The regulatory protein RecX from Candidatus Gottesmanbacteria poses a problem of mixed chemistry. At this largely helical site, leucines, isoleucines and aromatic rings lie among lysine, arginine and acidic side chains, so a binder has to cover nonpolar surface while accommodating the charges beside it.

The target sequence is: MDDEGLIKAKNYALRLIAIRPRSEREIKDKLTIYLRKKGLPGKLIEVVVSHLKEFDFINDTDFAKWWIMQRGTSAIRGSKIITLELKSKGVSSDIITELLPNPDDNQELEKAKIVISKSLRRKYSSFSPQIVKMKLANLLFRRGFTSQVIKKAIDETIQKS

The starting design, a 63-residue minibinder, is: MSEREEIEEALKIARDLARIIFDMYVEFEGRGVNSPVMKILKKILKIIGEIMKELRREREELQ

In silico complex, binder last:
Amino acid sequence: MDDEGLIKAKNYALRLIAIRPRSEREIKDKLTIYLRKKGLPGKLIEVVVSHLKEFDFINDTDFAKWWIMQRGTSAIRGSKIITLELKSKGVSSDIITELLPNPDDNQELEKAKIVISKSLRRKYSSFSPQIVKMKLANLLFRRGFTSQVIKKAIDETIQKS
Amino acid sequence: MSEREEIEEALKIARDLARIIFDMYVEFEGRGVNSPVMKILKKILKIIGEIMKELRREREELQ
């Protein structure tokens, strides 16, 4: 085993972790790029990741909890988009199901209604109801709500004139 | 020194400590060093990991 290469790989991974929580997949992906640029053996990845997991420096449950919190800080978001993001980061479906509500739950509907309420107060007073519904549907889609929740939330909050 | 700067310095120290202990662990594992030393090194690494997790949480609470 190249001891100098292993030290460099561990230092790089620990620097990433000090910044914020990382998923196992993110660490592997970052190490792949780092080791290739340094001309170091790719086999070092599994050694480093195994040690980081053993000692809980990487933990996909902790990462997922952090991710969910961070994604909700700037805006209300639906479970659909957060689920897709966590899957892309390699978080297992078991962890996701434990941490996030079903994307079609009443909790999701209530979140969507809050987004609608805030948006209507500030932006759309001069538009026709049809245009308002379209703009709200696009907003809710970008926030990660399902089509079922979007339709129901708009139907329950937008009065026909 | 601001509270955020103190936390950042503590995170740097924790990272450096983790590296040192990881290096000791790998060295001793490669030499076949046994049970009590390896157990202690593992406990230290877990504690450092928990400290880093708390420090990141504290940093986020300052924002």

All structures and changes in binding described here are computed predictions, with nothing measured at the bench.

The binder begins with two helices against the site. Its F22, L45 and M52 cover a nonpolar patch that includes the target's L14, I17, F55 and F57, while its D23, K42 and K53 form salt bridges with the target's K10, E54 and D62, respectively. Each round makes substitutions in the template, meaning the best binder so far.

## Round 1: K42→W and M52→D

With K42→W and M52→D together, affinity for the target is predicted to decrease. In the template, K42 pairs with target E54 and rests against F55, while binder M52 lies on the target's I17, A18 and F57. The variant cannot be placed reliably. Losing a salt bridge and pressing a carboxylate onto nonpolar surface are both plausible costs, but their shares cannot be separated.

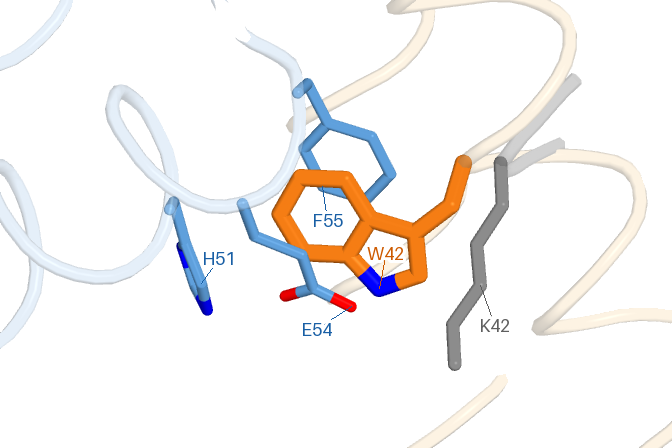
K42→W, with the variant laid onto the template's pose, showing the old side chain in gray, the new one in orange and target H51, E54 and F55 in blue. In every panel, a dashed line is a polar contact in that particular model; the text counts only contacts that most of the models share.

## Round 2: G30→K

If the binder undergoes G30→K, its complex with the target is expected to form more readily. The glycine, in the first helix, has no stable partner, whereas lysine reaches target D3 and makes a salt bridge. That pairing may explain the gain, as may replacing glycine with a residue better suited to a helix. K30 joins the template.

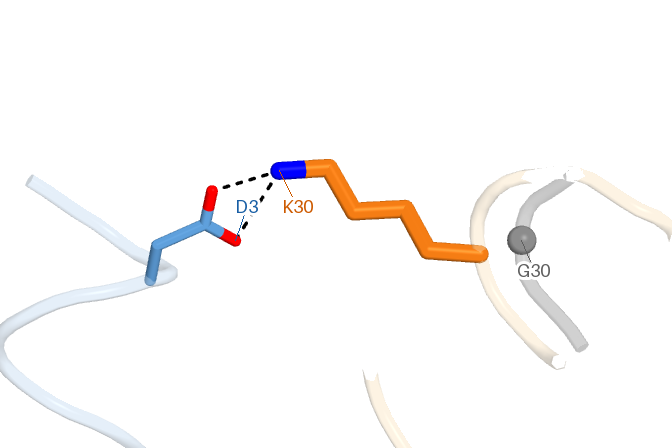
G30→K beside target D3.

## Round 3: K46→D

K46→D leaves predicted affinity greatly diminished, and the template keeps its lysine. K46 lies against target F55 from the second helix, and the variant has no dependable binding geometry. Aspartate lacks lysine's long hydrocarbon stem and would bring negative charge toward target E54, either of which could be responsible.

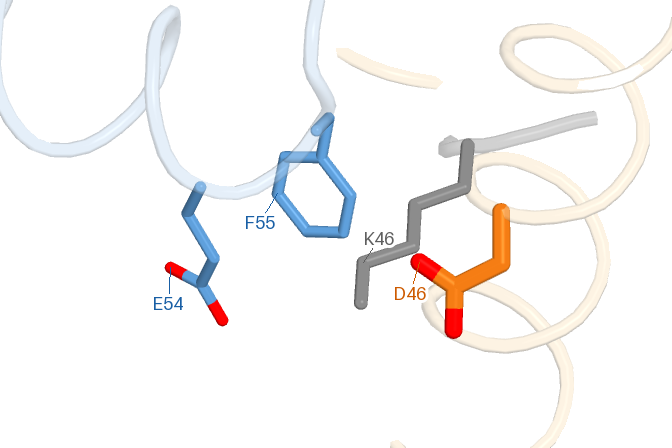
K46→D with target E54 and F55.

## Round 4: R56→Y

After R56→Y, computed affinity rises sharply. Tyrosine keeps the arginine's hydrogen bond to the backbone of target I17 and its packing against R20 and P21, though not against target A18. Elsewhere, binder I48 meets target F57 and binder E60 meets target M69, while binder F22 leaves target L52 and binder R59 loses its bond to the target's A18 backbone.

A rigid, neutral ring probably suits the surface of a proline and an arginine better than another positive charge does. Y56 is carried forward.

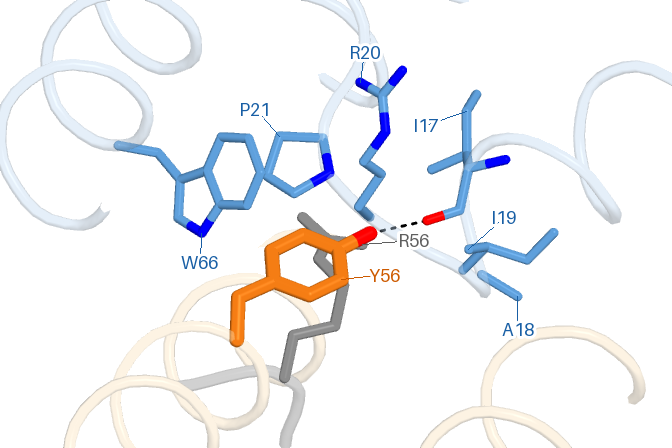
R56→Y among target I17, A18, I19, R20, P21 and W66.

## Round 5: D23→M

A binder carrying D23→M is predicted to form the complex far less readily. The salt bridge to target K10 gives way to methionine packing against target I7. Binder F22 gains the target's L52 and F57, but binder Y25, E29 and K42 lose contacts with target F55, H51 and E54, respectively. The new nonpolar contacts seem a poor exchange for the charge pair, and D23 stays.

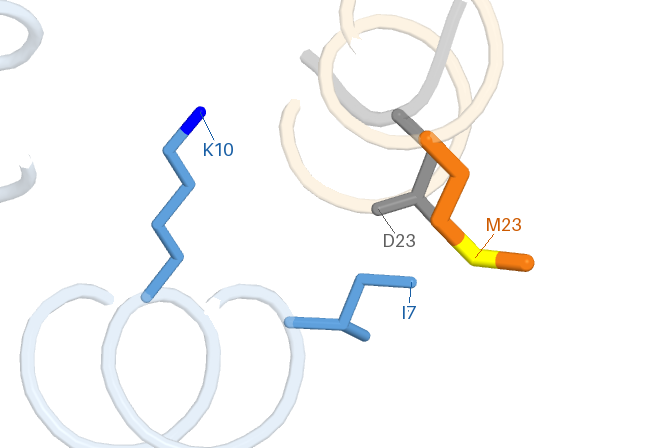
D23→M with target I7 and K10.

## Round 6: R59→Q

For R59→Q, modelled affinity falls below the template's. Arginine donates a hydrogen bond to the backbone of target I19, a residue that the shorter glutamine only grazes. Lost reach may contribute, although the positive charge disappears too. The template retains R59.

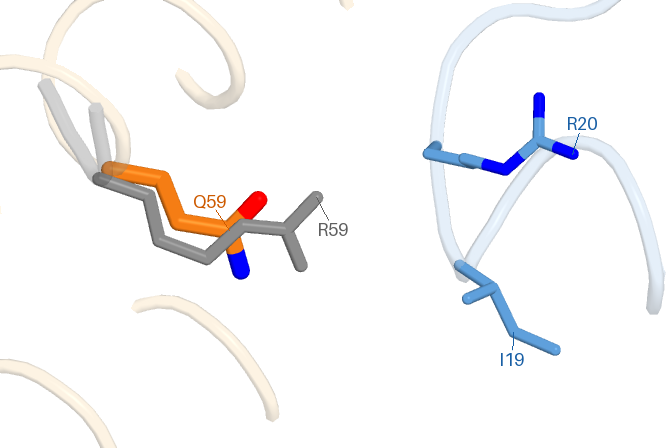
R59→Q near target I19 and R20.

## Round 7: V26→L

With V26→L, affinity is expected to increase. Valine hardly reaches the target's L6 and H51, while leucine settles against both and against K10. Binder R19 also gains a backbone hydrogen bond with target K10, and binder Y25 comes to rest on target H51. One extra carbon apparently fills space that valine leaves open, and L26 enters the template.

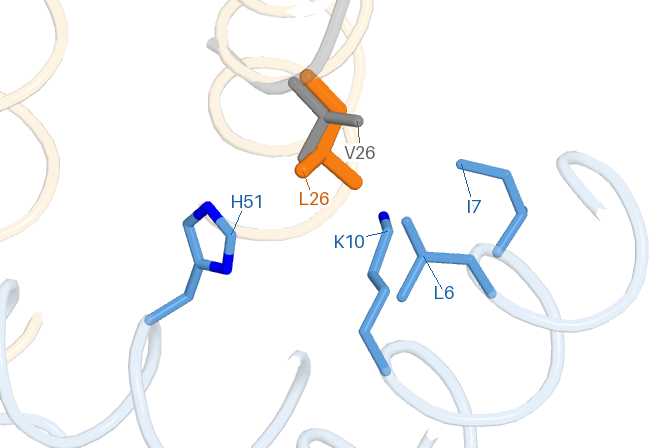
V26→L among target L6, I7, K10 and H51.

## Round 8: F22→Y

If the binder takes F22→Y, the complex is predicted to form about as readily. Either ring lies against the target's K10, H51 and F55, and tyrosine adds a hydrogen bond to H51. However, binder L26 and E29 lose their contacts with that histidine, and binder K30 packs less against target D3. The changes may simply cancel, and F22 remains.

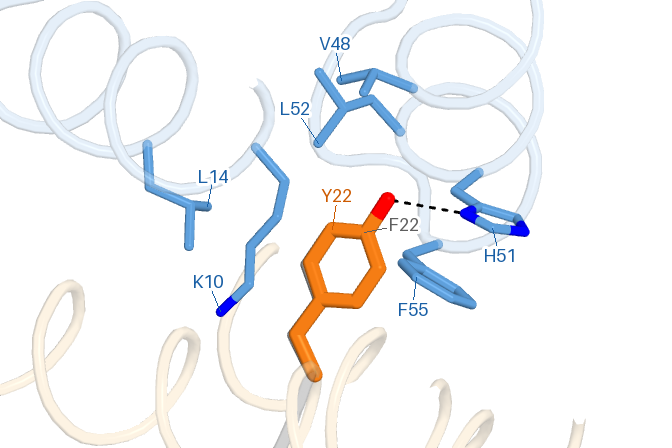
F22→Y with target K10, L14, V48, H51, L52 and F55.

## Round 9: D23→R and K46→Q

D23→R with K46→Q leaves computed affinity far below the template's, and neither is kept. Glutamine preserves the contact with target F55. Arginine, though, forfeits the salt bridge to target K10 and merely brushes I7, and binder R19 and L26 also lose hold of K10. Given round 5, the missing aspartate is the likelier cause, but a cost from neutralizing position 46 cannot be excluded.

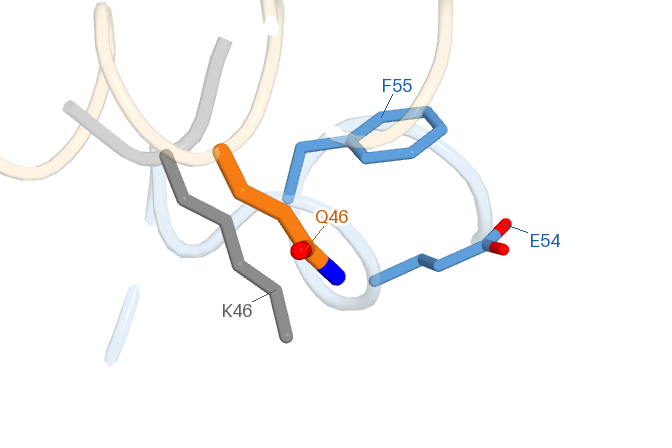
K46→Q with target E54 and F55.

## Round 10: Y25→W

After Y25→W, predicted affinity stays about where it is. Tyrosine touches the target's H51 and F55, whereas tryptophan keeps only F55, and binder L26 also slips off H51. The larger ring finds no new partner, so the template is unchanged.

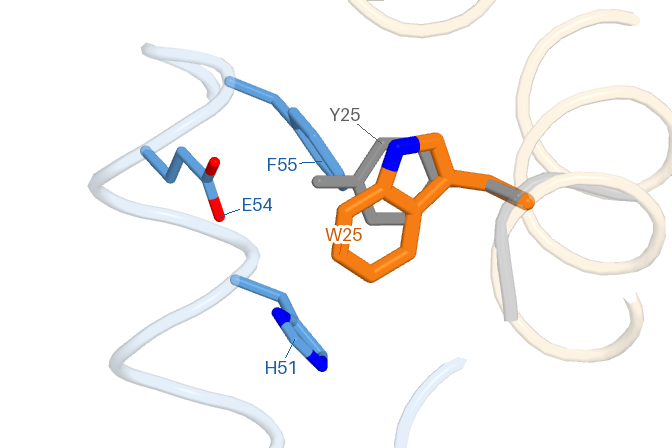
Y25→W with target H51, E54 and F55.

## Round 11: L45→K

Given L45→K, the complex is expected to form much less readily. Leucine sits on the target's F55 and F57, and the lysine variant yields no trustworthy placement. Burying an ammonium group against two phenyl rings would presumably strip away its water without supplying a countercharge. L45 stays.

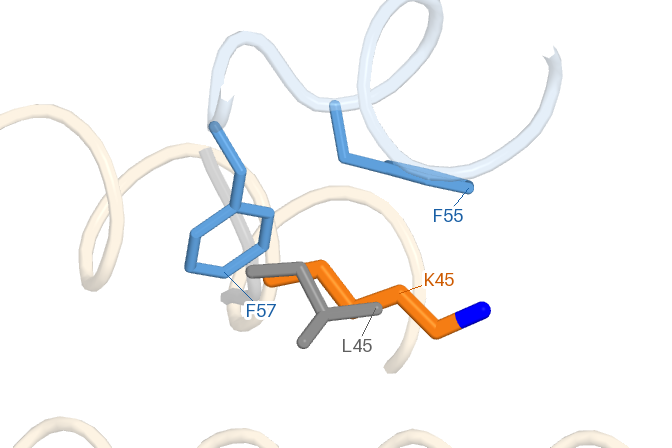
L45→K with target F55 and F57.

## Round 12: G49→A and E60→V

G49→A and E60→V together improve predicted affinity over the template. Glycine scarcely contacts target F57, while alanine's methyl group meets both D56 and F57. Valine gives up glutamate's hydrogen bond to target W66 but still lies against W66, M69 and Q70. Binder K53 loses a salt bridge to target D56.

Alanine may fill a gap and steady the helix, and valine may better match its mostly nonpolar neighbors. Neither is tested alone, and both are carried forward.

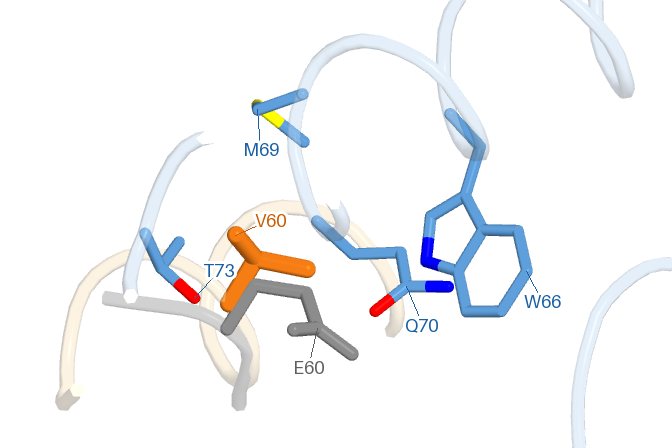
E60→V with target W66, M69, Q70 and T73.

## Round 13: R19→I and V37→I

With R19→I and V37→I, affinity is expected to hold roughly steady. I19 keeps the backbone hydrogen bond with target K10 and the contact with N11, and adds L14, while binder M52 loses target I17. Position 37 has no persistent target contact in either form. The arginine's charge appears dispensable, but neither substitution is adopted.

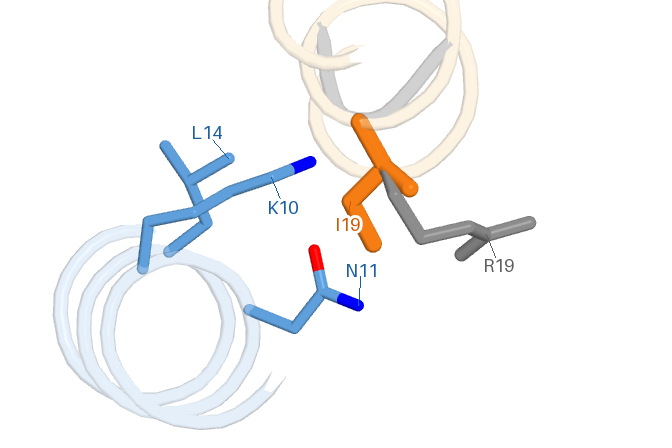
R19→I with target K10, N11 and L14.

## Round 14: L45→M

If the binder undergoes L45→M, the modelled complex forms about as readily. Methionine covers target F55 and F57 as leucine does, while binder F22 picks up target L52 and binder K46 picks up target D56. Set beside the lysine result, this suggests that nonpolar character matters more here than exact shape. The template keeps leucine.

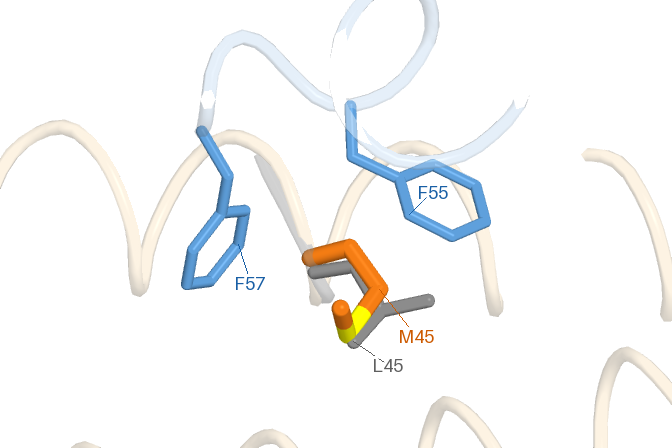
L45→M with target F55 and F57.

## Round 15: R15→Q

Under R15→Q, predicted affinity is essentially retained. Glutamine lies against the target's L14, R15 and A18, just as the binder's arginine does, so the contact probably depends little on the charged tip. The template stays as it is.

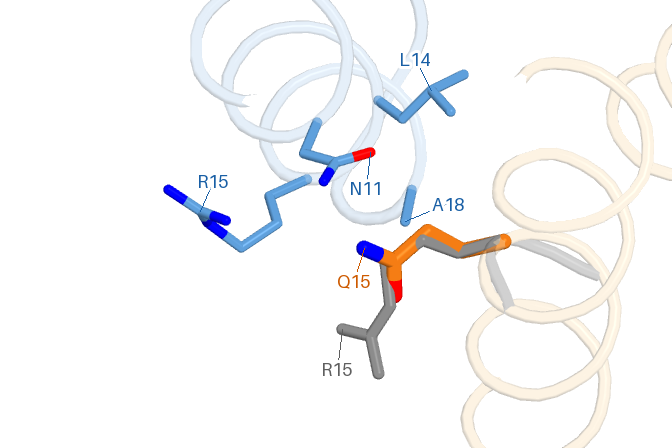
Binder R15→Q with target N11, L14, R15 and A18.

## Round 16: Y25→I

Following Y25→I, computed affinity hardly moves. Isoleucine abandons the tyrosine's contacts with target H51 and F55, and binder R19, L26 and E29 lose contacts with target K10 or H51. Binder F22 meanwhile gains the target's L14, L52 and F57, which may compensate. Y25 remains, though its ring seems optional.

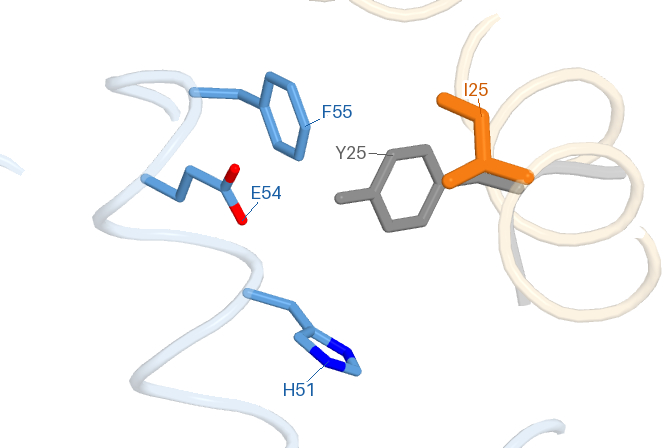
Y25→I with target H51, E54 and F55.

## Round 17: K30→M and R59→L

A binder with K30→M and R59→L is predicted to associate about as readily, and neither is adopted. Methionine still rests on target D3, without the salt bridge. Leucine loses the hydrogen bond to target I19, and binder K53 regains its pairing with target D56.

After rounds 2 and 6 one would expect a penalty, and the contacts do not clearly explain its absence. Neither lost polar interaction can be called indispensable.

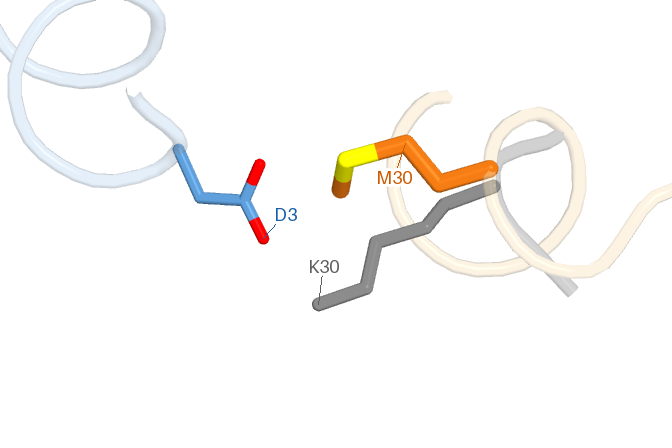
K30→M beside target D3.

## Round 18: F22→Y

F22→Y, now on a template containing A49 and V60, again leaves modelled affinity about level. The ring keeps its partners and gains a hydrogen bond to target H51, while binder L26 and E29 again let go of that residue. The hydroxyl seems to exchange one way of holding the histidine for another, and F22 stays.

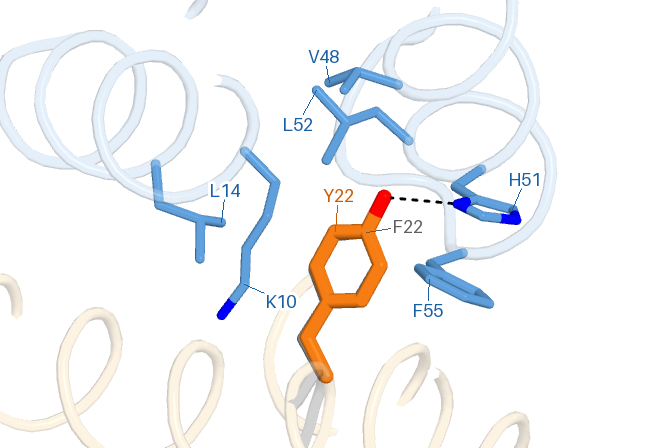
F22→Y among target K10, L14, V48, H51, L52 and F55.

## Round 19: R15→A and K42→Y

With R15→A and K42→Y, affinity is expected to stay much the same. Alanine keeps target A18 but loses the target's L14 and R15. Tyrosine lies on target E54 and F55 without the lysine's salt bridge. Target D56 gains a salt bridge with binder K53 but also sits near the like charge of binder E50, and binder M52 leaves target A18.

Neither substitution is kept. The tolerance of a ring at position 42 hints that M52→D is the greater liability in round 1, though tyrosine is not tryptophan.

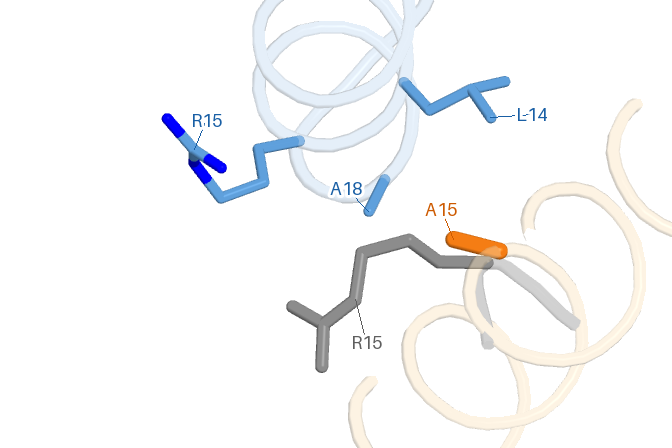
Binder R15→A with target L14, R15 and A18.

## What the target wants

The best design is the template from round 12, which carries V26→L, G30→K, G49→A, R56→Y and E60→V. Its interface is confidently modelled, and it is predicted to bind far better than the starting design.

Its sequence is: MSEREEIEEALKIARDLARIIFDMYLEFEKRGVNSPVMKILKKILKIIAEIMKELYRERVELQ

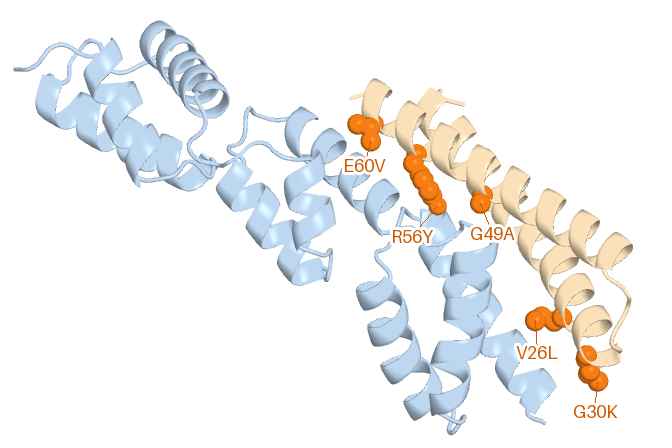
The whole final complex, with the target in pale blue, the binder in pale orange and the side chains that differ from the start as orange spheres.

The predictions favor a nonpolar core over the target's F55 and F57, supplied by binder F22, L45, I48, A49 and M52. Position 45 accepts leucine or methionine, and position 22 accepts phenylalanine or tyrosine. On either side of that core, they favor leucine at 26, against target L6, K10 and H51, and especially tyrosine at 56, against target R20 and P21. Alanine at 49 and valine at 60 are supported only as a pair.

Among the binder's charges, aspartate at 23, facing target K10, has the strongest case, and lysine is the safest choice at 46. Lysine is preferred to glycine at 30 and arginine to glutamine at 59, although methionine and leucine, respectively, are tolerated there together. Positions 15, 19, 25 and 42 accept quite different side chains with little predicted change.

The models disfavor removing the binder's acid at 23, placing an acid at 46 and introducing charge into the nonpolar core, clearly at 45 and probably at 52.